The target is thioredoxin from the Bacteroidota/Chlorobiota group.

Target sequence: MEEIKSIDKNGLTLGYFSTPDCNVCKTLKPKVKELLGTRYPEVKFLYVDVSNDRELAAQLNVFAVPTLILFADGKESFRMSRFVGLDELGDKIGRIYNLYF

Starting minibinder: SNLTDKERLNKLAKKFVKKLEENKGKLKVDKKITLKVLKKLKKGGGKYAKVIKKLSDKEAEVFMKEVRAQYGKDPDFKEFRRLFIEYFVN

Structure prediction before any mutation:
């Protein structure tokens, strides 16, 4: 699993929008990274601290954390916010991953 | 034939589904039909979107593997893949 610093216009990228104050985000982040590393290793991981990049969060209409957005070739495919279930996340990523690759 | 635009689109959609069904698991991509589908999807071709949505996950995967194998180096492939995925998952 590759970690990147900006939305890649090529490939699949999972954007993980968080803040340092979000305890749910801190607990969820390692589980999401494990899901990607184990099942979807070609998905790139992008962590965004929205307190440090409010303009990007506003441009993407990110109003709550955690917010996870899957980008395919730089375009949003789906998002999940607040109450993110790992099984549902894995199913949604998998449907796109299996068509993409 | 002197078909309306709606009837012509419906006929193309049925042909596309028939080709997918005839190649059960060994889909051979017809480039000419695929490029016609791409052009219509770019213009908001809702009937082709409905055909794509009728595919099972397995059918869609086999189809996209064949498209990539035959068409993956074509400059239009990325846009075709993006639109196909968009209509399939939404």
């Amino acid at each position: 699993m590759e970690e990147i610093k900006s939305i890649d216009k090529n490939g699949l990228t999972l954007g993980y929008f968080s803040t340092p104050d979000c305890n749910v985000c801190k607990t969820l982040k390692p589980k999401v990274k494990e899901l990607l590393g184990t099942r979807y290793p070609e998905v790139k991981f992008l962590y965004v601290d929205v307190s440090n990049d409010r303009e990007l969060a506003a441009q993407l209409n990110v109003f709550a954390v955690p917010t996870l957005i899957l980008f395919a070739d730089g375009k949003e495919s789906f998002r999940m916010s607040r109450f993110v279930g790992l099984d549902e996340l894995g199913d949604k990523i998998g449907r796109i991953y299996n068509l993409y690759f | 034939s002197n078909l309306t635009d709606k009837e012509r689109l419906n006929k193309l959609a049925k042909k596309f589904v028939k080709k997918l069904e005839e190649n059960k698991g060994k889909l051979k991509v017809d480039k000419k039909i695929t490029l016609k589908v791409l052009k219509k999807l770019k213009k908001g071709g809702g009937k082709y979107a409905k055909v794509i949505k009728k595919l099972s996950d397995k059918e869609a995967e086999v189809f996209m593997k064949e498209v990539r194998a035959q068409y993956g180096k074509d400059p239009d492939f990325k846009e075709f893949r993006r639109l196909f995925i968009e209509y399939f998952v939404n």

All structures and binding outcomes here come from computation, and none has been measured.

## Mutant 1

Arg68Leu + Ile85Phe changes two contact residues. Binder Arg68 hydrogen-bonds to the backbone of target Tyr100 and Phe101, while Ile85 rests against target Ile96, Leu99 and Tyr100.

Predicted affinity is far lower than for the starting design, and no reliable pose emerges. Leucine's side chain cannot donate hydrogen bonds, and phenylalanine may crowd the hydrophobic patch.

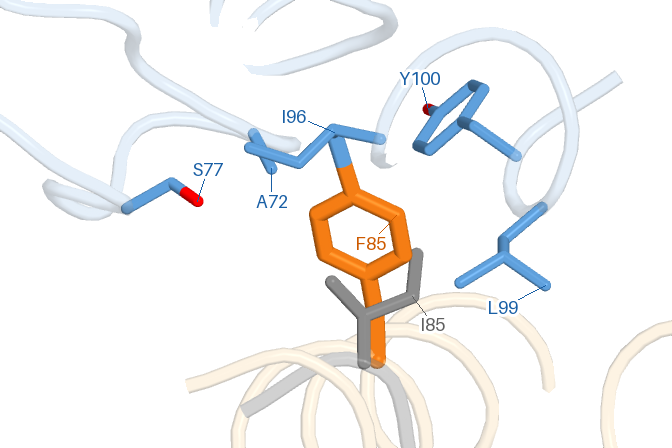
Ile85Phe near target Ile96, Leu99 and Tyr100, with the old side chain gray, the new one orange and target residues blue. Here and below, any dashes link polar atoms that lie close in one sampled model; a bond that most other predictions lack is treated as absent in the text.

## Mutant 2

The swaps are Ala60Pro + Lys78Asn + Arg81Lys + Arg82Glu. Ala60 grazes target Leu99, Lys78 hydrogen-bonds to target Asn10, and Arg82 lies against target Lys75. Arg81 forms a salt bridge with target Asp73 and a hydrogen bond with target Tyr100.

The set is predicted to be severely damaging, leaving the binder's placement uncertain. Proline may disrupt helix 4, and shorter residues at 78 and 81 may miss their partners.

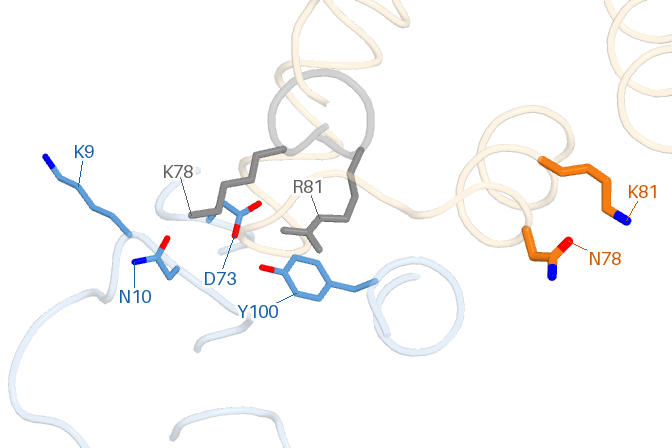
Lys78Asn + Arg81Lys, overlaid on the earlier pose, near target Asn10, Asp73 and Tyr100.

## Mutant 3

In Asp5Glu + Arg82Ile, Asp5 has no stable target contact, and Arg82 leans on target Lys75.

Predicted affinity is higher, making this the running best. Glu5 remains unengaged, but Ile82 packs against target Ala72, Asp73 and Lys75. Binder Glu86 gains a salt bridge to that lysine, and Val89 meets target Ile96. Removing a positive charge beside the lysine plausibly helps, though the swaps are not separated.

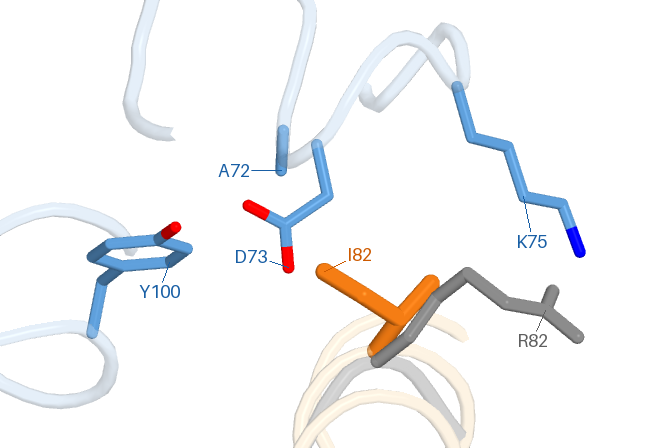
Arg82Ile near target Ala72, Asp73, Lys75 and Tyr100.

## Mutant 4

Ala60Thr + Lys78Ser + Ile85Val alters a marginal contact with target Leu99, the hydrogen bond to target Asn10, and the packing on target Ile96, Leu99 and Tyr100, respectively.

The predicted effect is strongly negative, with no dependable pose. Serine is probably too short to replace lysine, and valine offers less hydrophobic surface than isoleucine.

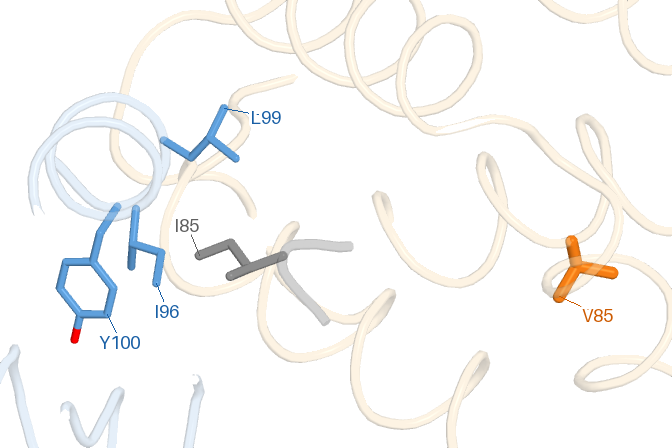
Ile85Val, overlaid on the earlier pose, near target Ile96, Leu99 and Tyr100.

## Mutant 5

Next is Asp57Glu + Arg68Ala + Ile82Ala + Phe84Leu. Asp57 pairs with target Arg95, Arg68 and Phe84 contact target Leu99 by backbone hydrogen bond and packing, and Ile82 covers target Ala72, Asp73 and Lys75.

This mutant is far inferior by the score and cannot be placed confidently. Shrinking three contact residues together likely removes too much interface.

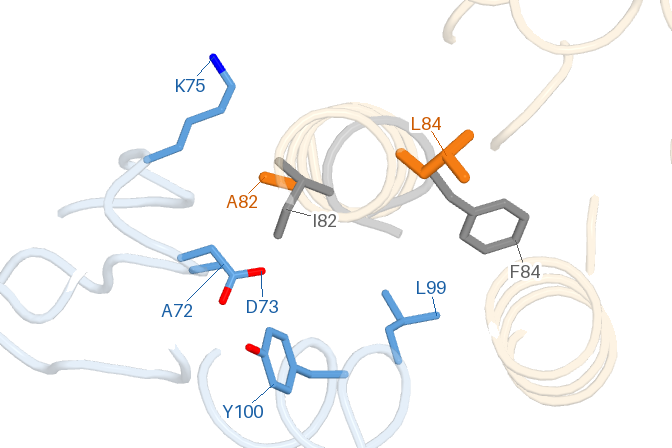
Ile82Ala + Phe84Leu near target Ala72, Asp73, Lys75 and Leu99.

## Mutant 6

Glu22Lys + Lys47Asn + Glu86Asp changes two residues without lasting target contacts, along with Glu86, the salt-bridge partner of target Lys75.

The combination is predicted to boost binding greatly and becomes the running best. Asp86 keeps the bridge, and binder Glu5 now forms another to the same lysine. Binder Lys65 bonds to the backbone of target Asn98 and Ile82 reaches target Tyr100, while Met64, Phe84 and Phe88 lose some packing. The shorter acid may make room for Glu5, but indirect effects of the other swaps remain possible.

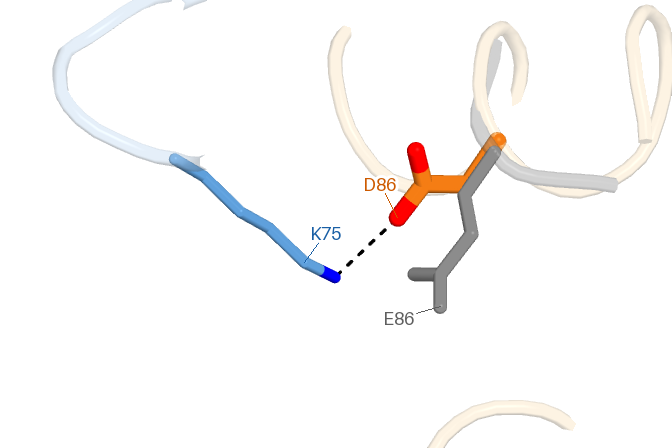
Glu86Asp near target Lys75.

## Mutant 7

Ala60Leu + Met64Ile + Ile85Ala involves two residues that brush target Leu99 and one seated on target Ile96, Leu99 and Tyr100.

Predicted affinity is much lower, and the pose is unresolved. Alanine at 85 probably leaves a gap that the helix 4 swaps cannot fill.

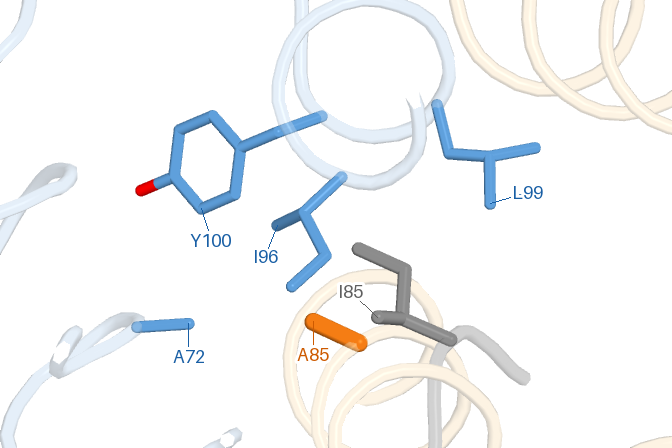
Ile85Ala, overlaid on the earlier pose, near target Ile96, Leu99 and Tyr100.

## Mutant 8

Ala60Val + Asn90Gln enlarges two peripheral residues, which only skim target Leu99 and Ser77, respectively.

The predicted effect is negative. Val60 now packs on target Leu99, and Gln90 stays marginal. The contacts do not explain the decline, although valine's modest helix propensity could contribute.

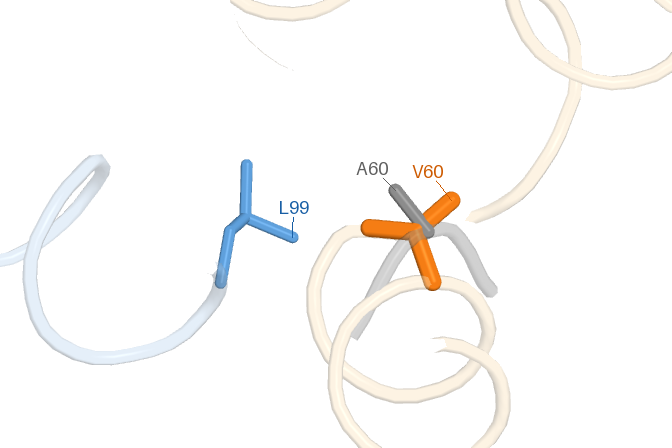
Ala60Val near target Leu99.

## Mutant 9

This mutant carries Ala60Tyr + Lys78Arg + Arg81Ile + Asp86Glu. Ala60 borders target Leu99, and Lys78 bonds to target Asn10 and the Lys9 backbone. Arg81 links target Asp73 with the side chain and backbone of target Tyr100, while Asp86 pairs with target Lys75.

The swaps are predicted to diminish binding sharply, and no trustworthy pose remains. Isoleucine cannot reproduce Arg81's polar network, which is one likely cause.

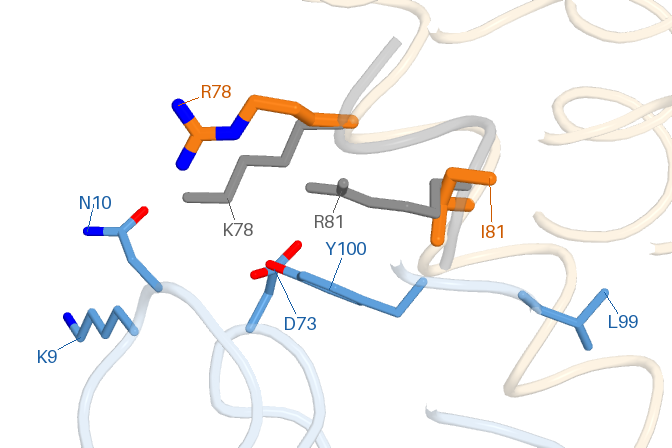
Lys78Arg + Arg81Ile, overlaid on the earlier pose, near target Lys9, Asn10, Asp73 and Tyr100.

## Mutant 10

In Ala69Glu + Tyr71Phe + Tyr87Glu + Phe88Lys, only Phe88 starts with a steady contact, against target Leu99.

The result is superior by the score and becomes the running best. Lys88 still packs on target Leu99, presumably through its hydrocarbon stem, despite approaching the like-charged target Arg95. Binder Glu61 gains packing on that leucine, and Lys65 loses its hydrogen bond. The other new residues make no steady contact, so the source of the gain is unclear.

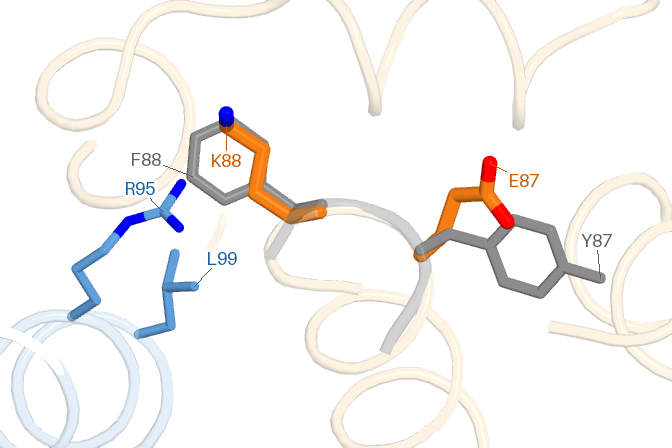
Phe88Lys + Tyr87Glu near target Arg95 and Leu99.

## Mutant 11

Glu5Leu + Asp57Gln + Glu61Arg + Asp86Ser replaces four acids. Glu5 and Asp86 pair with target Lys75, Asp57 pairs with target Arg95, and Glu61 lies on target Asn98 and Leu99.

Predicted affinity is far lower. Leu5 and Ser86 disengage, Gln57 bonds only to the backbone of target Arg95, and Arg61 keeps only target Asn98. Losing the salt bridges to both basic residues is the likely reason.

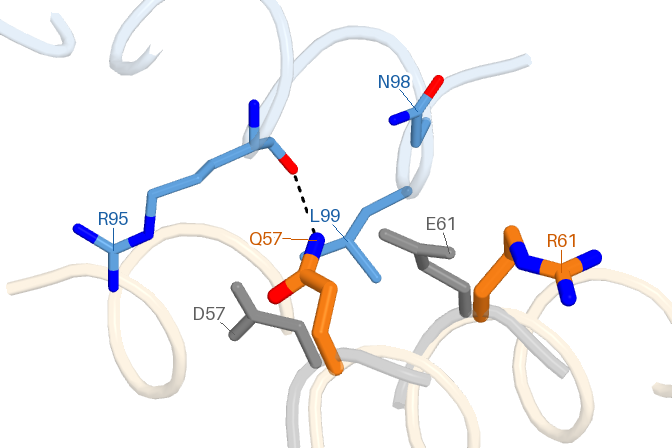
Glu61Arg + Asp57Gln near target Arg95, Asn98 and Leu99.

## Mutant 12

The swaps are Glu5Gln + Glu61Asp + Arg81Tyr + Lys88Arg. Glu5 pairs with target Lys75, Glu61 and Lys88 touch target Leu99, and Arg81 ties together target Asp73 and Tyr100.

They are predicted to be highly damaging, and the binding geometry is uncertain. Neutral residues at 5 and 81 cannot form salt bridges, which may account for it.

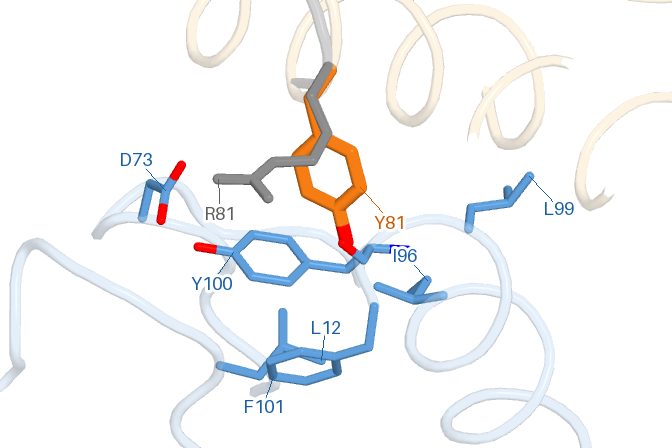
Arg81Tyr, overlaid on the earlier pose, near target Asp73, Leu99 and Tyr100.

## Mutant 13

Asp57Gly + Ala60Arg + Glu61Gln falls entirely in helix 4. Asp57 pairs with target Arg95, Ala60 grazes target Leu99, and Glu61 packs on target Asn98 and Leu99.

The predicted effect is heavily negative, without a credible pose. Removing two acids and adding an arginine probably suits the region around target Arg95 poorly, and glycine may loosen the helix.

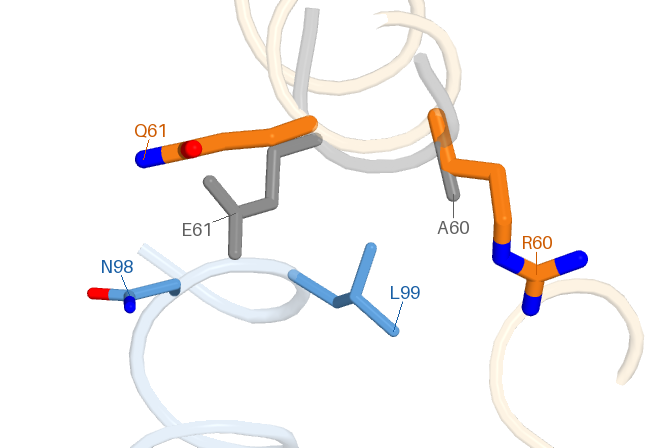
Glu61Gln + Ala60Arg near target Asn98 and Leu99.

## Mutant 14

Glu5Asp + Glu66Gln + Ile82Arg restores the starting residues at 5 and 82. Glu5 pairs with target Lys75, Glu66 has no stable contact, and Ile82 packs on target Ala72, Asp73 and Tyr100.

This is predicted to diminish binding. Asp5 loses the bridge, and Arg82 puts positive charge against target Lys75. Binder Lys78 and Arg81 lose their bonds to the target backbone, and Val89 leaves target Ile96. As mutant 3 suggests, charge around the lysine seems to matter.

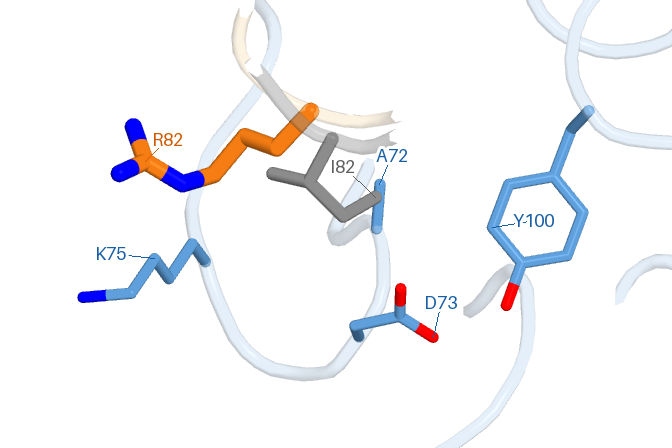
Ile82Arg near target Ala72, Asp73, Lys75 and Tyr100.

## Mutant 15

Asp57Tyr + Ala60Val + Arg68Trp alters the salt bridge to target Arg95, a glancing contact with target Leu99, and a hydrogen bond to the backbone of target Phe101.

The mutant is much inferior by the score, with no settled pose. Bulky aromatics likely substitute poorly for the two charged residues.

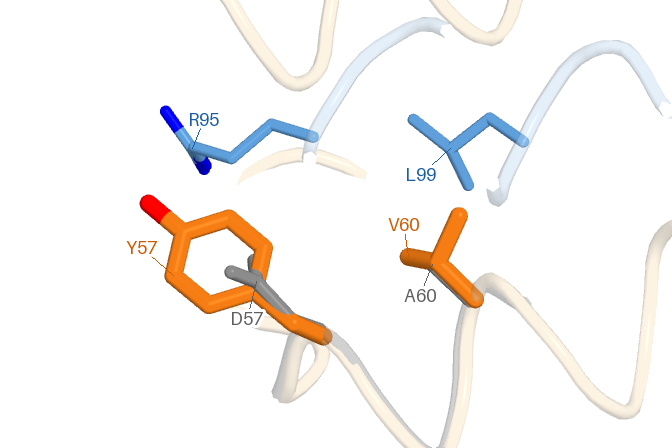
Asp57Tyr + Ala60Val, overlaid on the earlier pose, near target Arg95 and Leu99.

## Mutant 16

In Met64Phe + Lys78Arg + Arg81Lys, Met64 starts at the edge of target Leu99. Lys78 contacts target Lys9, Asn10 and Asp73, and Arg81 holds target Asp73 and Tyr100.

Predicted affinity is far lower. Phe64 packs on target Leu99 and Arg78 adds a salt bridge to target Asp73, yet Lys81 misses the backbone of target Tyr100. Binder Glu61 and Ile82 also lose some packing. Arginine's branched tip may bridge partners that lysine cannot, so keeping the charge may be insufficient.

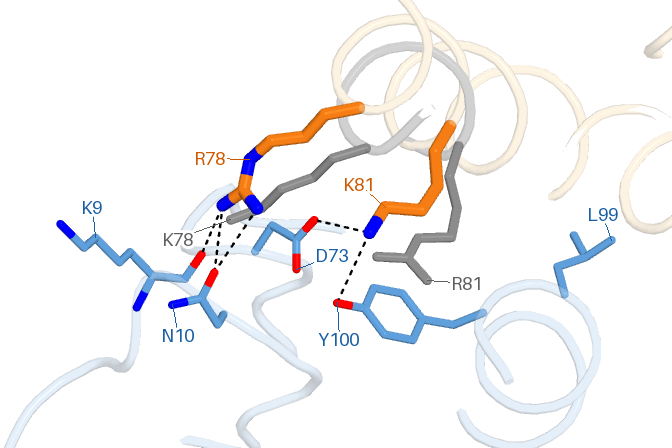
Lys78Arg + Arg81Lys near target Lys9, Asn10, Asp73 and Tyr100.

## Mutant 17

Glu5Gln + Lys65Val + Arg81Met changes the partners of target Lys75 (Glu5) and of target Asp73 and Tyr100 (Arg81). Lys65 only brushes target Asn98 and Phe101.

The set is predicted to be very damaging, and the pose is undetermined. Methionine offers length without arginine's charge or hydrogen-bond donors, and glutamine probably weakens the hold on target Lys75.

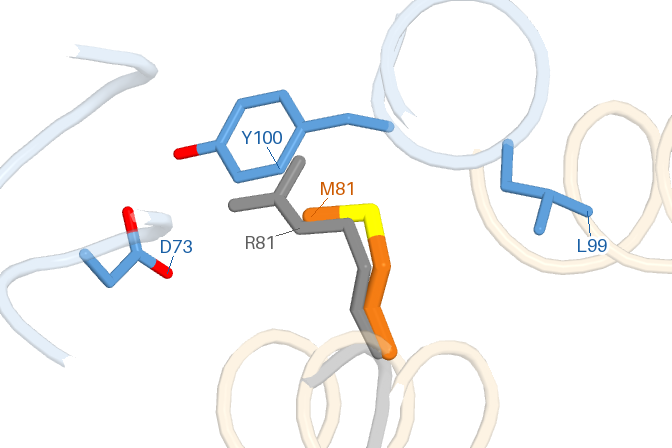
Arg81Met, overlaid on the earlier pose, near target Asp73, Leu99 and Tyr100.

## Mutant 18

In Glu5Met + Lys65Val + Val89Ile, Glu5 pairs with target Lys75, Lys65 skims target Asn98 and Phe101, and Val89 packs on target Arg95 and Ile96.

The predicted effect is strongly negative. Met5 scarcely reaches the lysine, Val65 disengages, and Ile89 trades target Ile96 for Leu99. The lost salt bridge and shifted packing may both contribute.

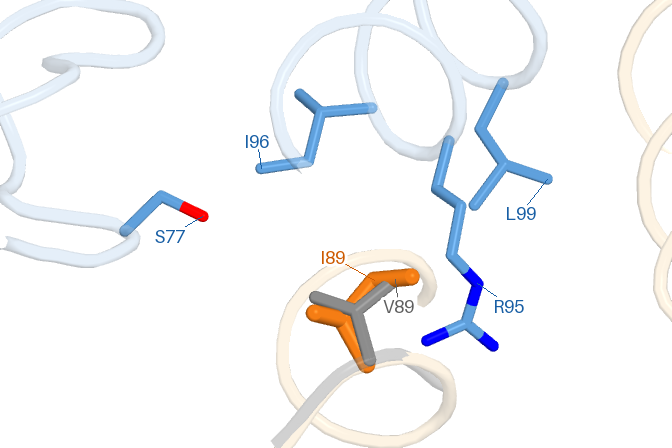
Val89Ile near target Arg95, Ile96 and Leu99.

## What the predictions favor

The best design overall is mutant 10, which also carries the swaps of mutants 3 and 6. Its modelled interface is confident, and its predicted affinity is far higher than the starting design's.

Final sequence: SNLTEKERLNKLAKKFVKKLEKNKGKLKVDKKITLKVLKKLKKGGGNYAKVIKKLSDKEAEVFMKEVREQFGKDPDFKEFRILFIDEKVN

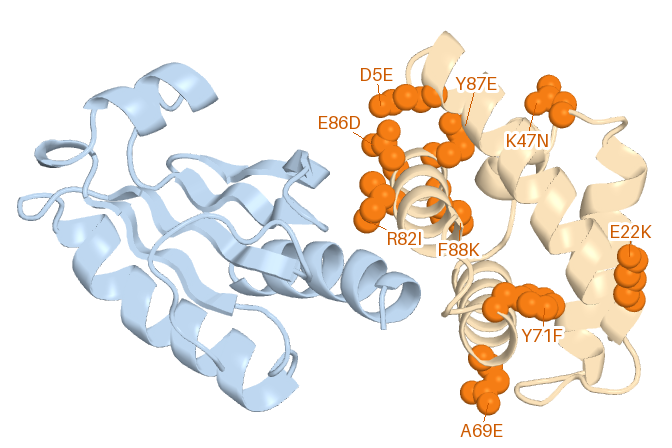
The final complex, with the target pale blue, the binder pale orange and side chains that differ from the start as orange spheres.

Every mutant combines swaps, so preferences at single positions are inferences. The predictions favor a hydrophobic center on helix 5, with Ile85 on target Ile96, Leu99 and Tyr100, flanked by Ile82 and Val89. Beside it, they favor Arg81 joining target Asp73 to Tyr100, and Lys78 reaching target Lys9 and Asn10. Target Lys75 appears to want acids, supplied by Glu5 and Asp86. On helix 4, Asp57 pairs with target Arg95, Glu61 packs on target Asn98 and Leu99, and Arg68 bonds to the target's terminal backbone. Position 88 accepts lysine in place of an aromatic ring.

The predictions argue against neutralizing those acids, placing positive charge at 82, resizing Ile85 or replacing Arg81, even with lysine. They also favor keeping Ala60, since every mutant that changes it has lower predicted affinity, including one that gains a contact there.